The target is isochorismatase, with the sequence: MSQGKLIYDIADFYAEIAAILRITTEELAEFESPQEAGVDSVRLLTLSEKWRKRGIDVSFMELAERPGFTAWWELLSARMPVTECEHP

The starting minibinder has the sequence: SDYKYFELLVRIALKNPDNEKFVKAVNIFFIFFMKLKREGRKPTVEDVAKEMKKNGKFDELKEIKEILREAIKKGEYVELAKELLKKLEN

Predicted complex (target, then binder):
Amino acid sequence: MSQGKLIYDIADFYAEIAAILRITTEELAEFESPQEAGVDSVRLLTLSEKWRKRGIDVSFMELAERPGFTAWWELLSARMPVTECEHP
Amino acid sequence: SDYKYFELLVRIALKNPDNEKFVKAVNIFFIFFMKLKREGRKPTVEDVAKEMKKNGKFDELKEIKEILREAIKKGEYVELAKELLKKLEN
């Protein structure tokens, strides 16, 4: 059954990071880490605020402490506003 | 913890993207904060300032203090900015 557009998926995650860096997702995939891709402290705060606005309560420092995109995605996935909305 | 002071600096940098000296100083502060964090310490802003001085980043610390004074003068983030400024002056 369709998950609906309220589900923030991994494609949305990479697209948002690529957008803040003003590169394509293909270009983003060339980097092994957010810092290597150019995510500095200002961009990191911007991302955390965008994710918080979506209801994904991740902090600036939680992202800074995690080495890499996979760890970030795991953190976001764990913090997503999982509603008990189980109907399609 | 002192994460709130670091976040304050980044928020001020976000509001002042054309202040390139300050934005650079905040990113350097962030680098040292994370360096100390990775070394297994719970870094205070005083620890970060000390490490920055050890590495010759005096101008960057001076820029941070100046911007904090300006924020206080404007009435922005006054309580946190005063706290941070006091910590950096030690």

All structures and binding effects described here are model predictions, and experiments might show something different.

The first variant carries R11L, which is predicted to impair binding. In the starting design, R11 on the binder's first helix lies against target L45 and forms a salt bridge with target E49, though it also sits near the like charge of target R52. Leucine keeps a hydrocarbon surface but gives up the charge and the polar tip. The variant has no reliably modelled binding arrangement, so the loss cannot be traced to a particular contact. The starting design remains the parent.

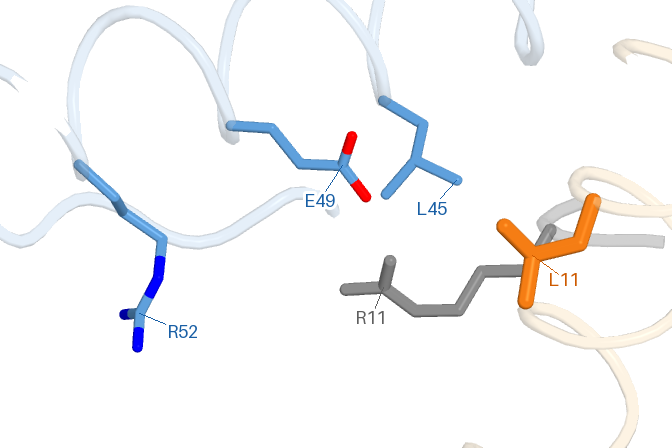
R11L beside target L45, E49 and R52, with the old side chain in gray, the new one in orange and the target's residues in blue. Here and below, any dashes link polar atoms that lie close in one sampled model; some don't hold up in repeat predictions, and the text doesn't count them.

P17Q is expected to help greatly. The proline, in a binder loop, has no consistent contact with the target, and glutamine only grazes target V42. Elsewhere, binder E7 comes to rest on target M61, while binder F30 and M34 lose contact with target A64. These small shifts hardly explain so large a gain, although removing proline's backbone constraint may let the loop settle more favorably. This variant becomes the parent.

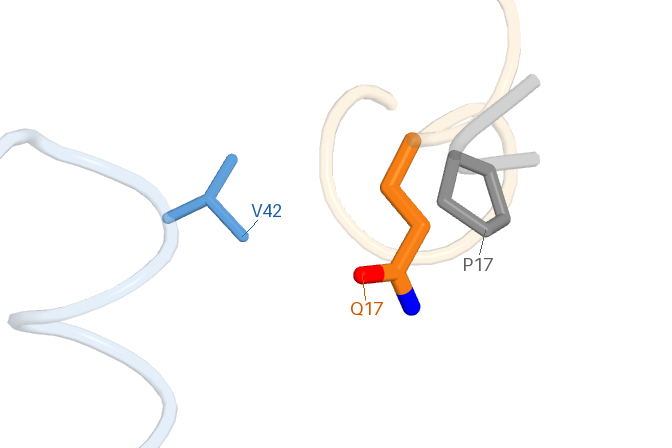
P17Q with target V42.

When F6L, E7D and A13V are made together in the first helix, predicted binding is reduced. Binder F6 and E7 both lie against target M61 in the parent. Leucine instead meets target F60, which the shorter aspartate only brushes, and position 13 stays at the fringe of target V42. Binder F33 also leaves M61, and binder Y3 loses its hydrogen bond to target E65. Poorer coverage of the methionine may outweigh the contacts gained elsewhere, but no single mutation can be blamed. None is kept.

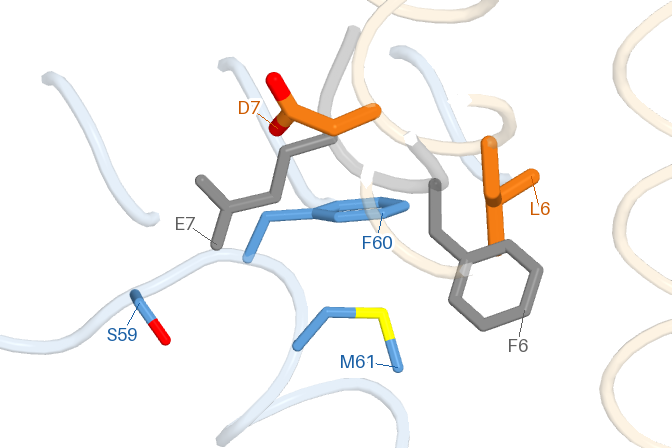
E7D and F6L with target S59, F60 and M61.

L14K is predicted to improve binding. The leucine, on the first helix, rests against target V42 and L45. Lysine preserves both contacts and adds a hydrogen bond to target T46 and a salt bridge with target E49. It appears well suited to the border between nonpolar and acidic surface, since its hydrocarbon stem can cover the former while its charged tip reaches the latter. The mutation joins the parent.

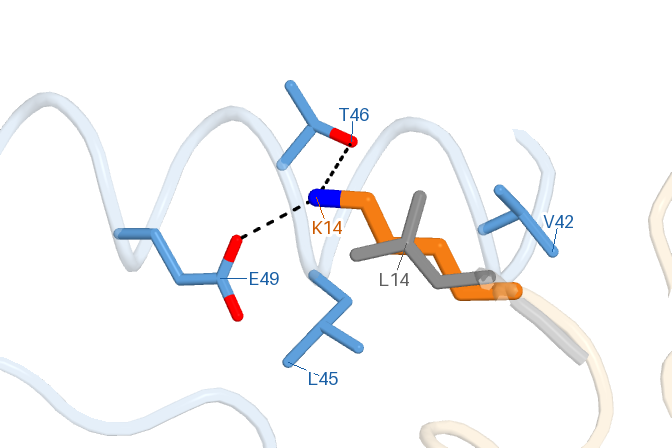
L14K with target V42, L45, T46 and E49.

The Y3F variant is inferior by the computed score. Near the start of the first helix, Y3 touches target M61 and E65 and hydrogen-bonds to the glutamate. Without the hydroxyl, the ring retains only M61. Binder E7 also slips off M61, and binder K14 loses its bond to target T46. A wholly nonpolar ring may be a poor neighbor for this acidic edge, and the parent keeps its tyrosine.

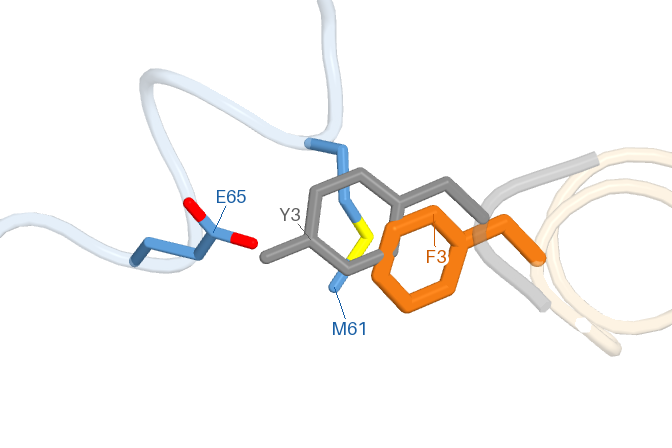
Y3F with target M61 and E65.

At the same position, Y3D is expected to help. Aspartate also retains only the contact with target M61, so losing the hydrogen bond cannot by itself explain the phenylalanine result. Here, however, K42 in a binder loop moves against target E65 and takes over a salt bridge from binder K37. That rearrangement may account for the gain, and an acidic residue near a helix's N-terminus can also stabilize the helix. Y3D is carried forward.

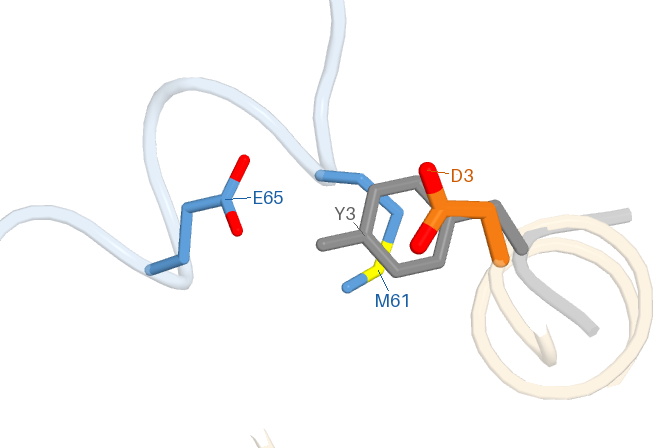
Y3D with target M61 and E65.

Combining D3W, E7D and N27D is predicted to impair binding severely. Tryptophan spreads from target M61 onto F60 and A64, whereas the shortened residue 7 leaves M61 and scarcely reaches F60. On the binder's second helix, N27 hydrogen-bonds to target D40 and S41. Aspartate keeps only the bond to the S41 backbone, and it sets a negative charge against D40. That pairing is a plausible cause, though the three mutations are not separated. The extra tryptophan contacts do not rescue the variant, and it is discarded.

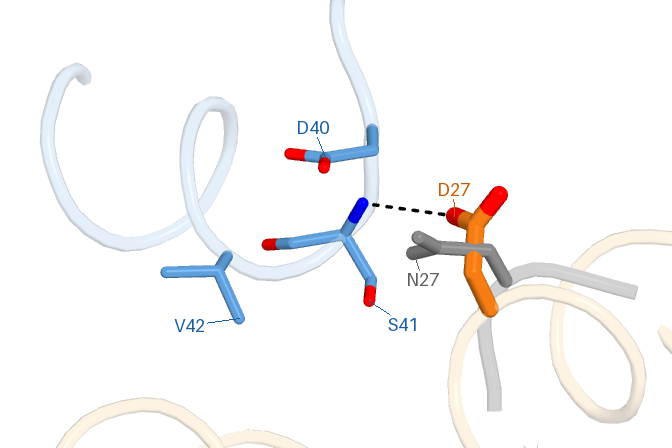
N27D with target D40, S41 and V42.

With K42E, predicted binding is reduced. The binder's loop lysine lies against target E65 and pairs with its charge, while glutamate makes no lasting contact with the target. Binder D3 now also sits close to E65. The reversal thus removes an attraction and leaves like charges together, which probably explains the decline. The parent is unchanged.

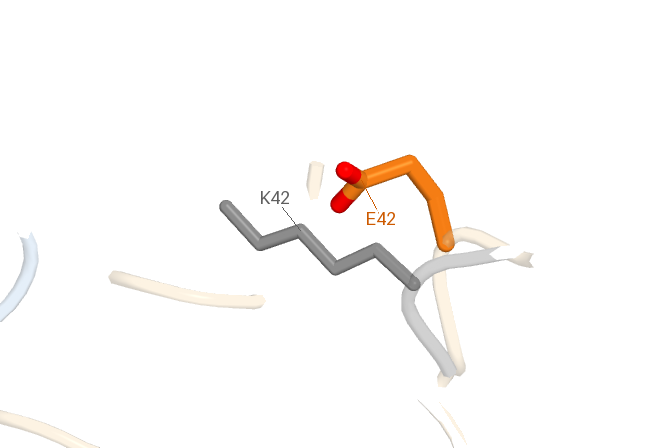
K42E, with the old binder laid onto the new pose and no target residue close enough to be drawn.

The combination of F33M, R38D and K42H is expected to hurt. F33, on the second helix, covers target M61, A64 and E65, of which methionine keeps only M61. Histidine at binder position 42 loses the salt bridge with E65, and position 38 has no regular target contact before or after. Reduced packing and the missing charge pair could both contribute. These mutations are dropped.

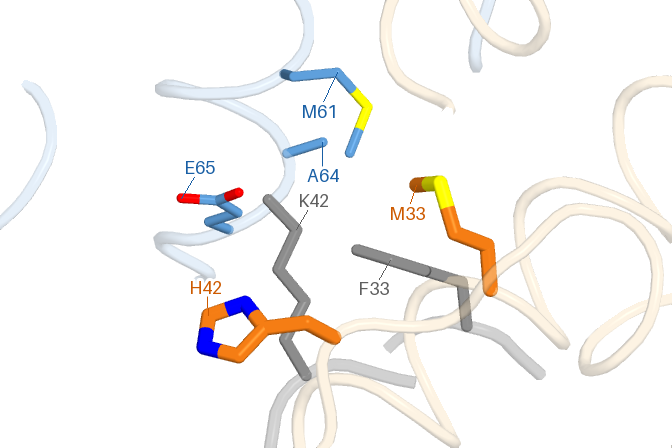
F33M and K42H with target M61, A64 and E65.

R11E is predicted to impair binding sharply. Arginine lies along target L45 and pairs with target E49, whereas glutamate hardly reaches the leucine and forms no salt bridge. Binder K14 also loses its hydrogen bond to target T46. The likely difficulty is a negative charge facing an acidic part of the target, compounded by poorer packing. The parent retains R11.

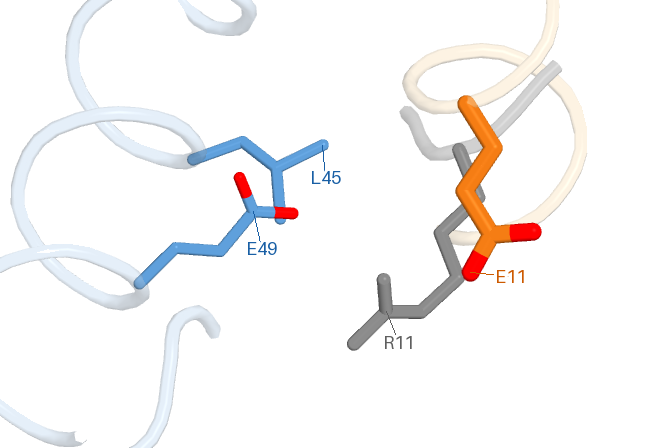
R11E with target L45 and E49.

A variant bearing F6I, Q17R and I67A is superior by the computed score. Isoleucine trades the phenylalanine's contact with target M61 for glancing contacts with F60 and M61. Arginine in the binder loop settles against target V42, which glutamine only grazes, and position 67 on the fourth helix stays off the interface. Binder V10 also gains V42, and binder E7 shifts from M61 to F60. Fuller coverage of V42 may offset the losses, which include the bond from binder K14 to target T46, but the credit cannot be divided. All three mutations enter the parent.

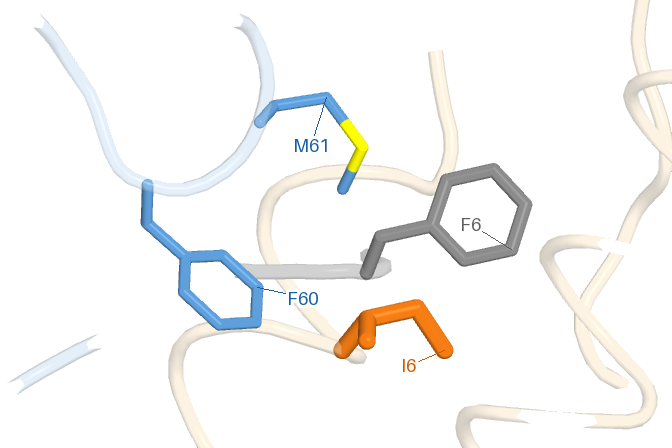
F6I with target F60 and M61.

Together, E7D, R11E and F33R are expected to hurt badly. In the parent, E7 rests on target F60, R11 engages target L45 and E49, and F33 just reaches target M61. The variant yields no dependable pose from which to read new contacts. R11E is a likely contributor, given its effect alone, but the other two mutations may add to the damage. The variant is set aside.

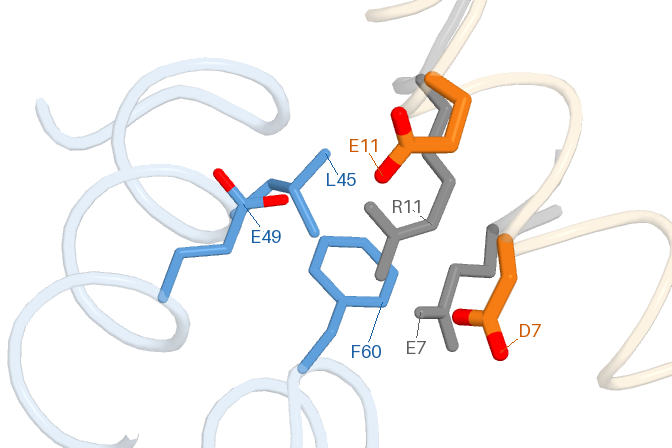
R11E and E7D with target L45, E49 and F60, shown with the variant laid onto the earlier design's pose.

R11Q leaves predicted binding essentially unchanged. Glutamine keeps the contact with target L45 but gives up the salt bridge with target E49. That bridge therefore seems dispensable in this parent, perhaps because binder K14 also pairs with E49. Taken with the leucine and glutamate variants, this suggests that the position suits a long, polar side chain without negative charge. Arginine stays.

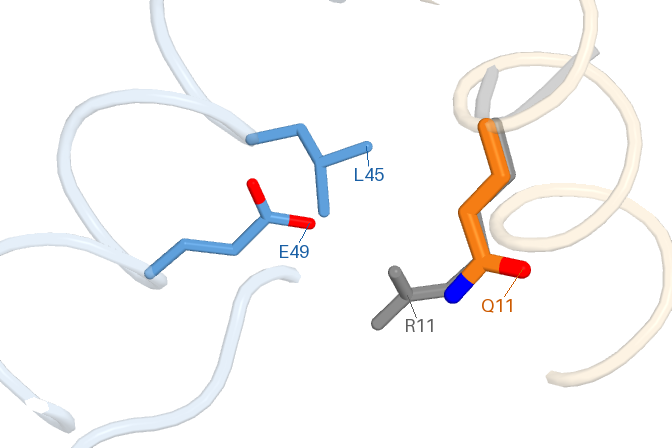
R11Q with target L45 and E49.

E63I is expected neither to help nor to hurt. The position lies on the binder's fourth helix, and neither side chain has a stable contact with the target, which fits the indifference to losing a charge. It is not adopted.

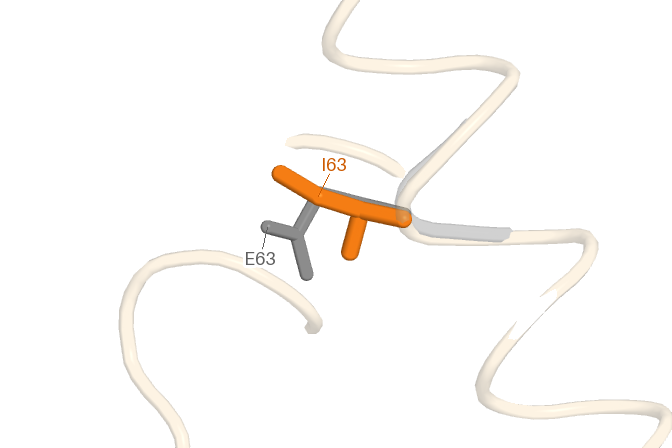
E63I, with no target residue close enough to be drawn.

With E46V, on the binder's third helix, predicted binding is again about the same. Glutamate and valine both remain clear of the target, and the parent stands.

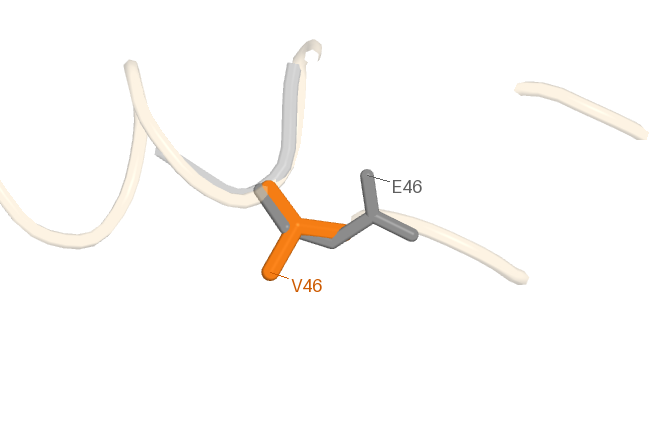
E46V, with no target residue close enough to be drawn.

D47N likewise makes no appreciable difference to predicted binding. It neutralizes a third-helix side chain that engages the target in neither form, and it is not kept.

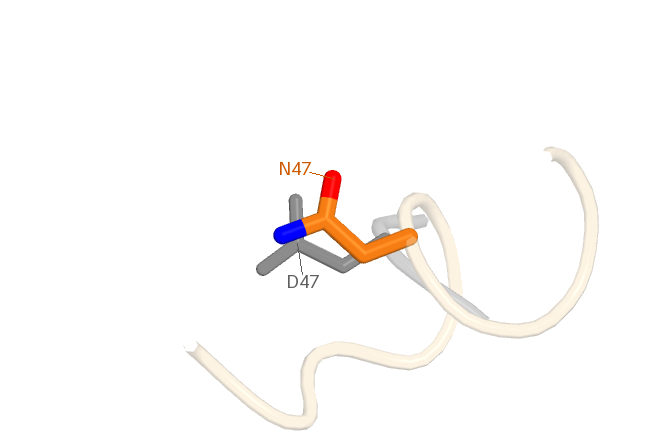
D47N, with no target residue close enough to be drawn.

The best design overall differs from the start by Y3D, F6I, L14K, P17R (by way of glutamine) and I67A. Its interface is confidently modelled, and its predicted binding is far better than that of the starting design. Its sequence is: SDDKYIELLVRIAKKNRDNEKFVKAVNIFFIFFMKLKREGRKPTVEDVAKEMKKNGKFDELKEIKEALREAIKKGEYVELAKELLKKLEN

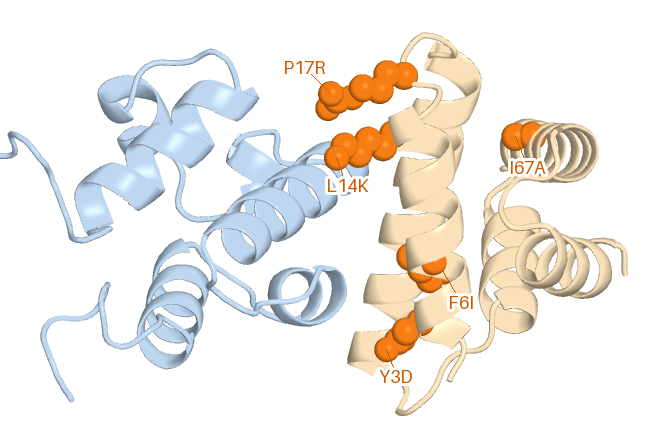
The whole final complex, with the target in pale blue, the binder in pale orange and the side chains that differ from the start as orange spheres.

The predictions favor a binder that covers the target's nonpolar helical surface and meets its acidic rim with polar or positive groups. Binder V10 and F30, neither of them varied, supply central hydrophobic contacts across target S41, V42, L44, L45, F60 and A64, with binder M34 extending onto M61. Near target L45 and E49, long side chains with polar tips are favored: lysine at binder position 14, and arginine or glutamine at 11. Binder position 17, beside target V42, does better with glutamine than with proline and holds arginine in the best design.

Binder N27 provides neutral hydrogen bonding to target S41 beside D40. Target E65 appears to favor a nearby lysine, with binder K37 or K42 supplying the salt bridge in different models. Binder position 3 prefers aspartate to tyrosine or phenylalanine, even though it lies near that glutamate. The predictions argue against glutamate at binder positions 11 and 42 and against leucine at 11. Aspartate at 7 or 27 is also suspect, although it appears only in combinations, while the single mutations away from the interface offer no predicted gain.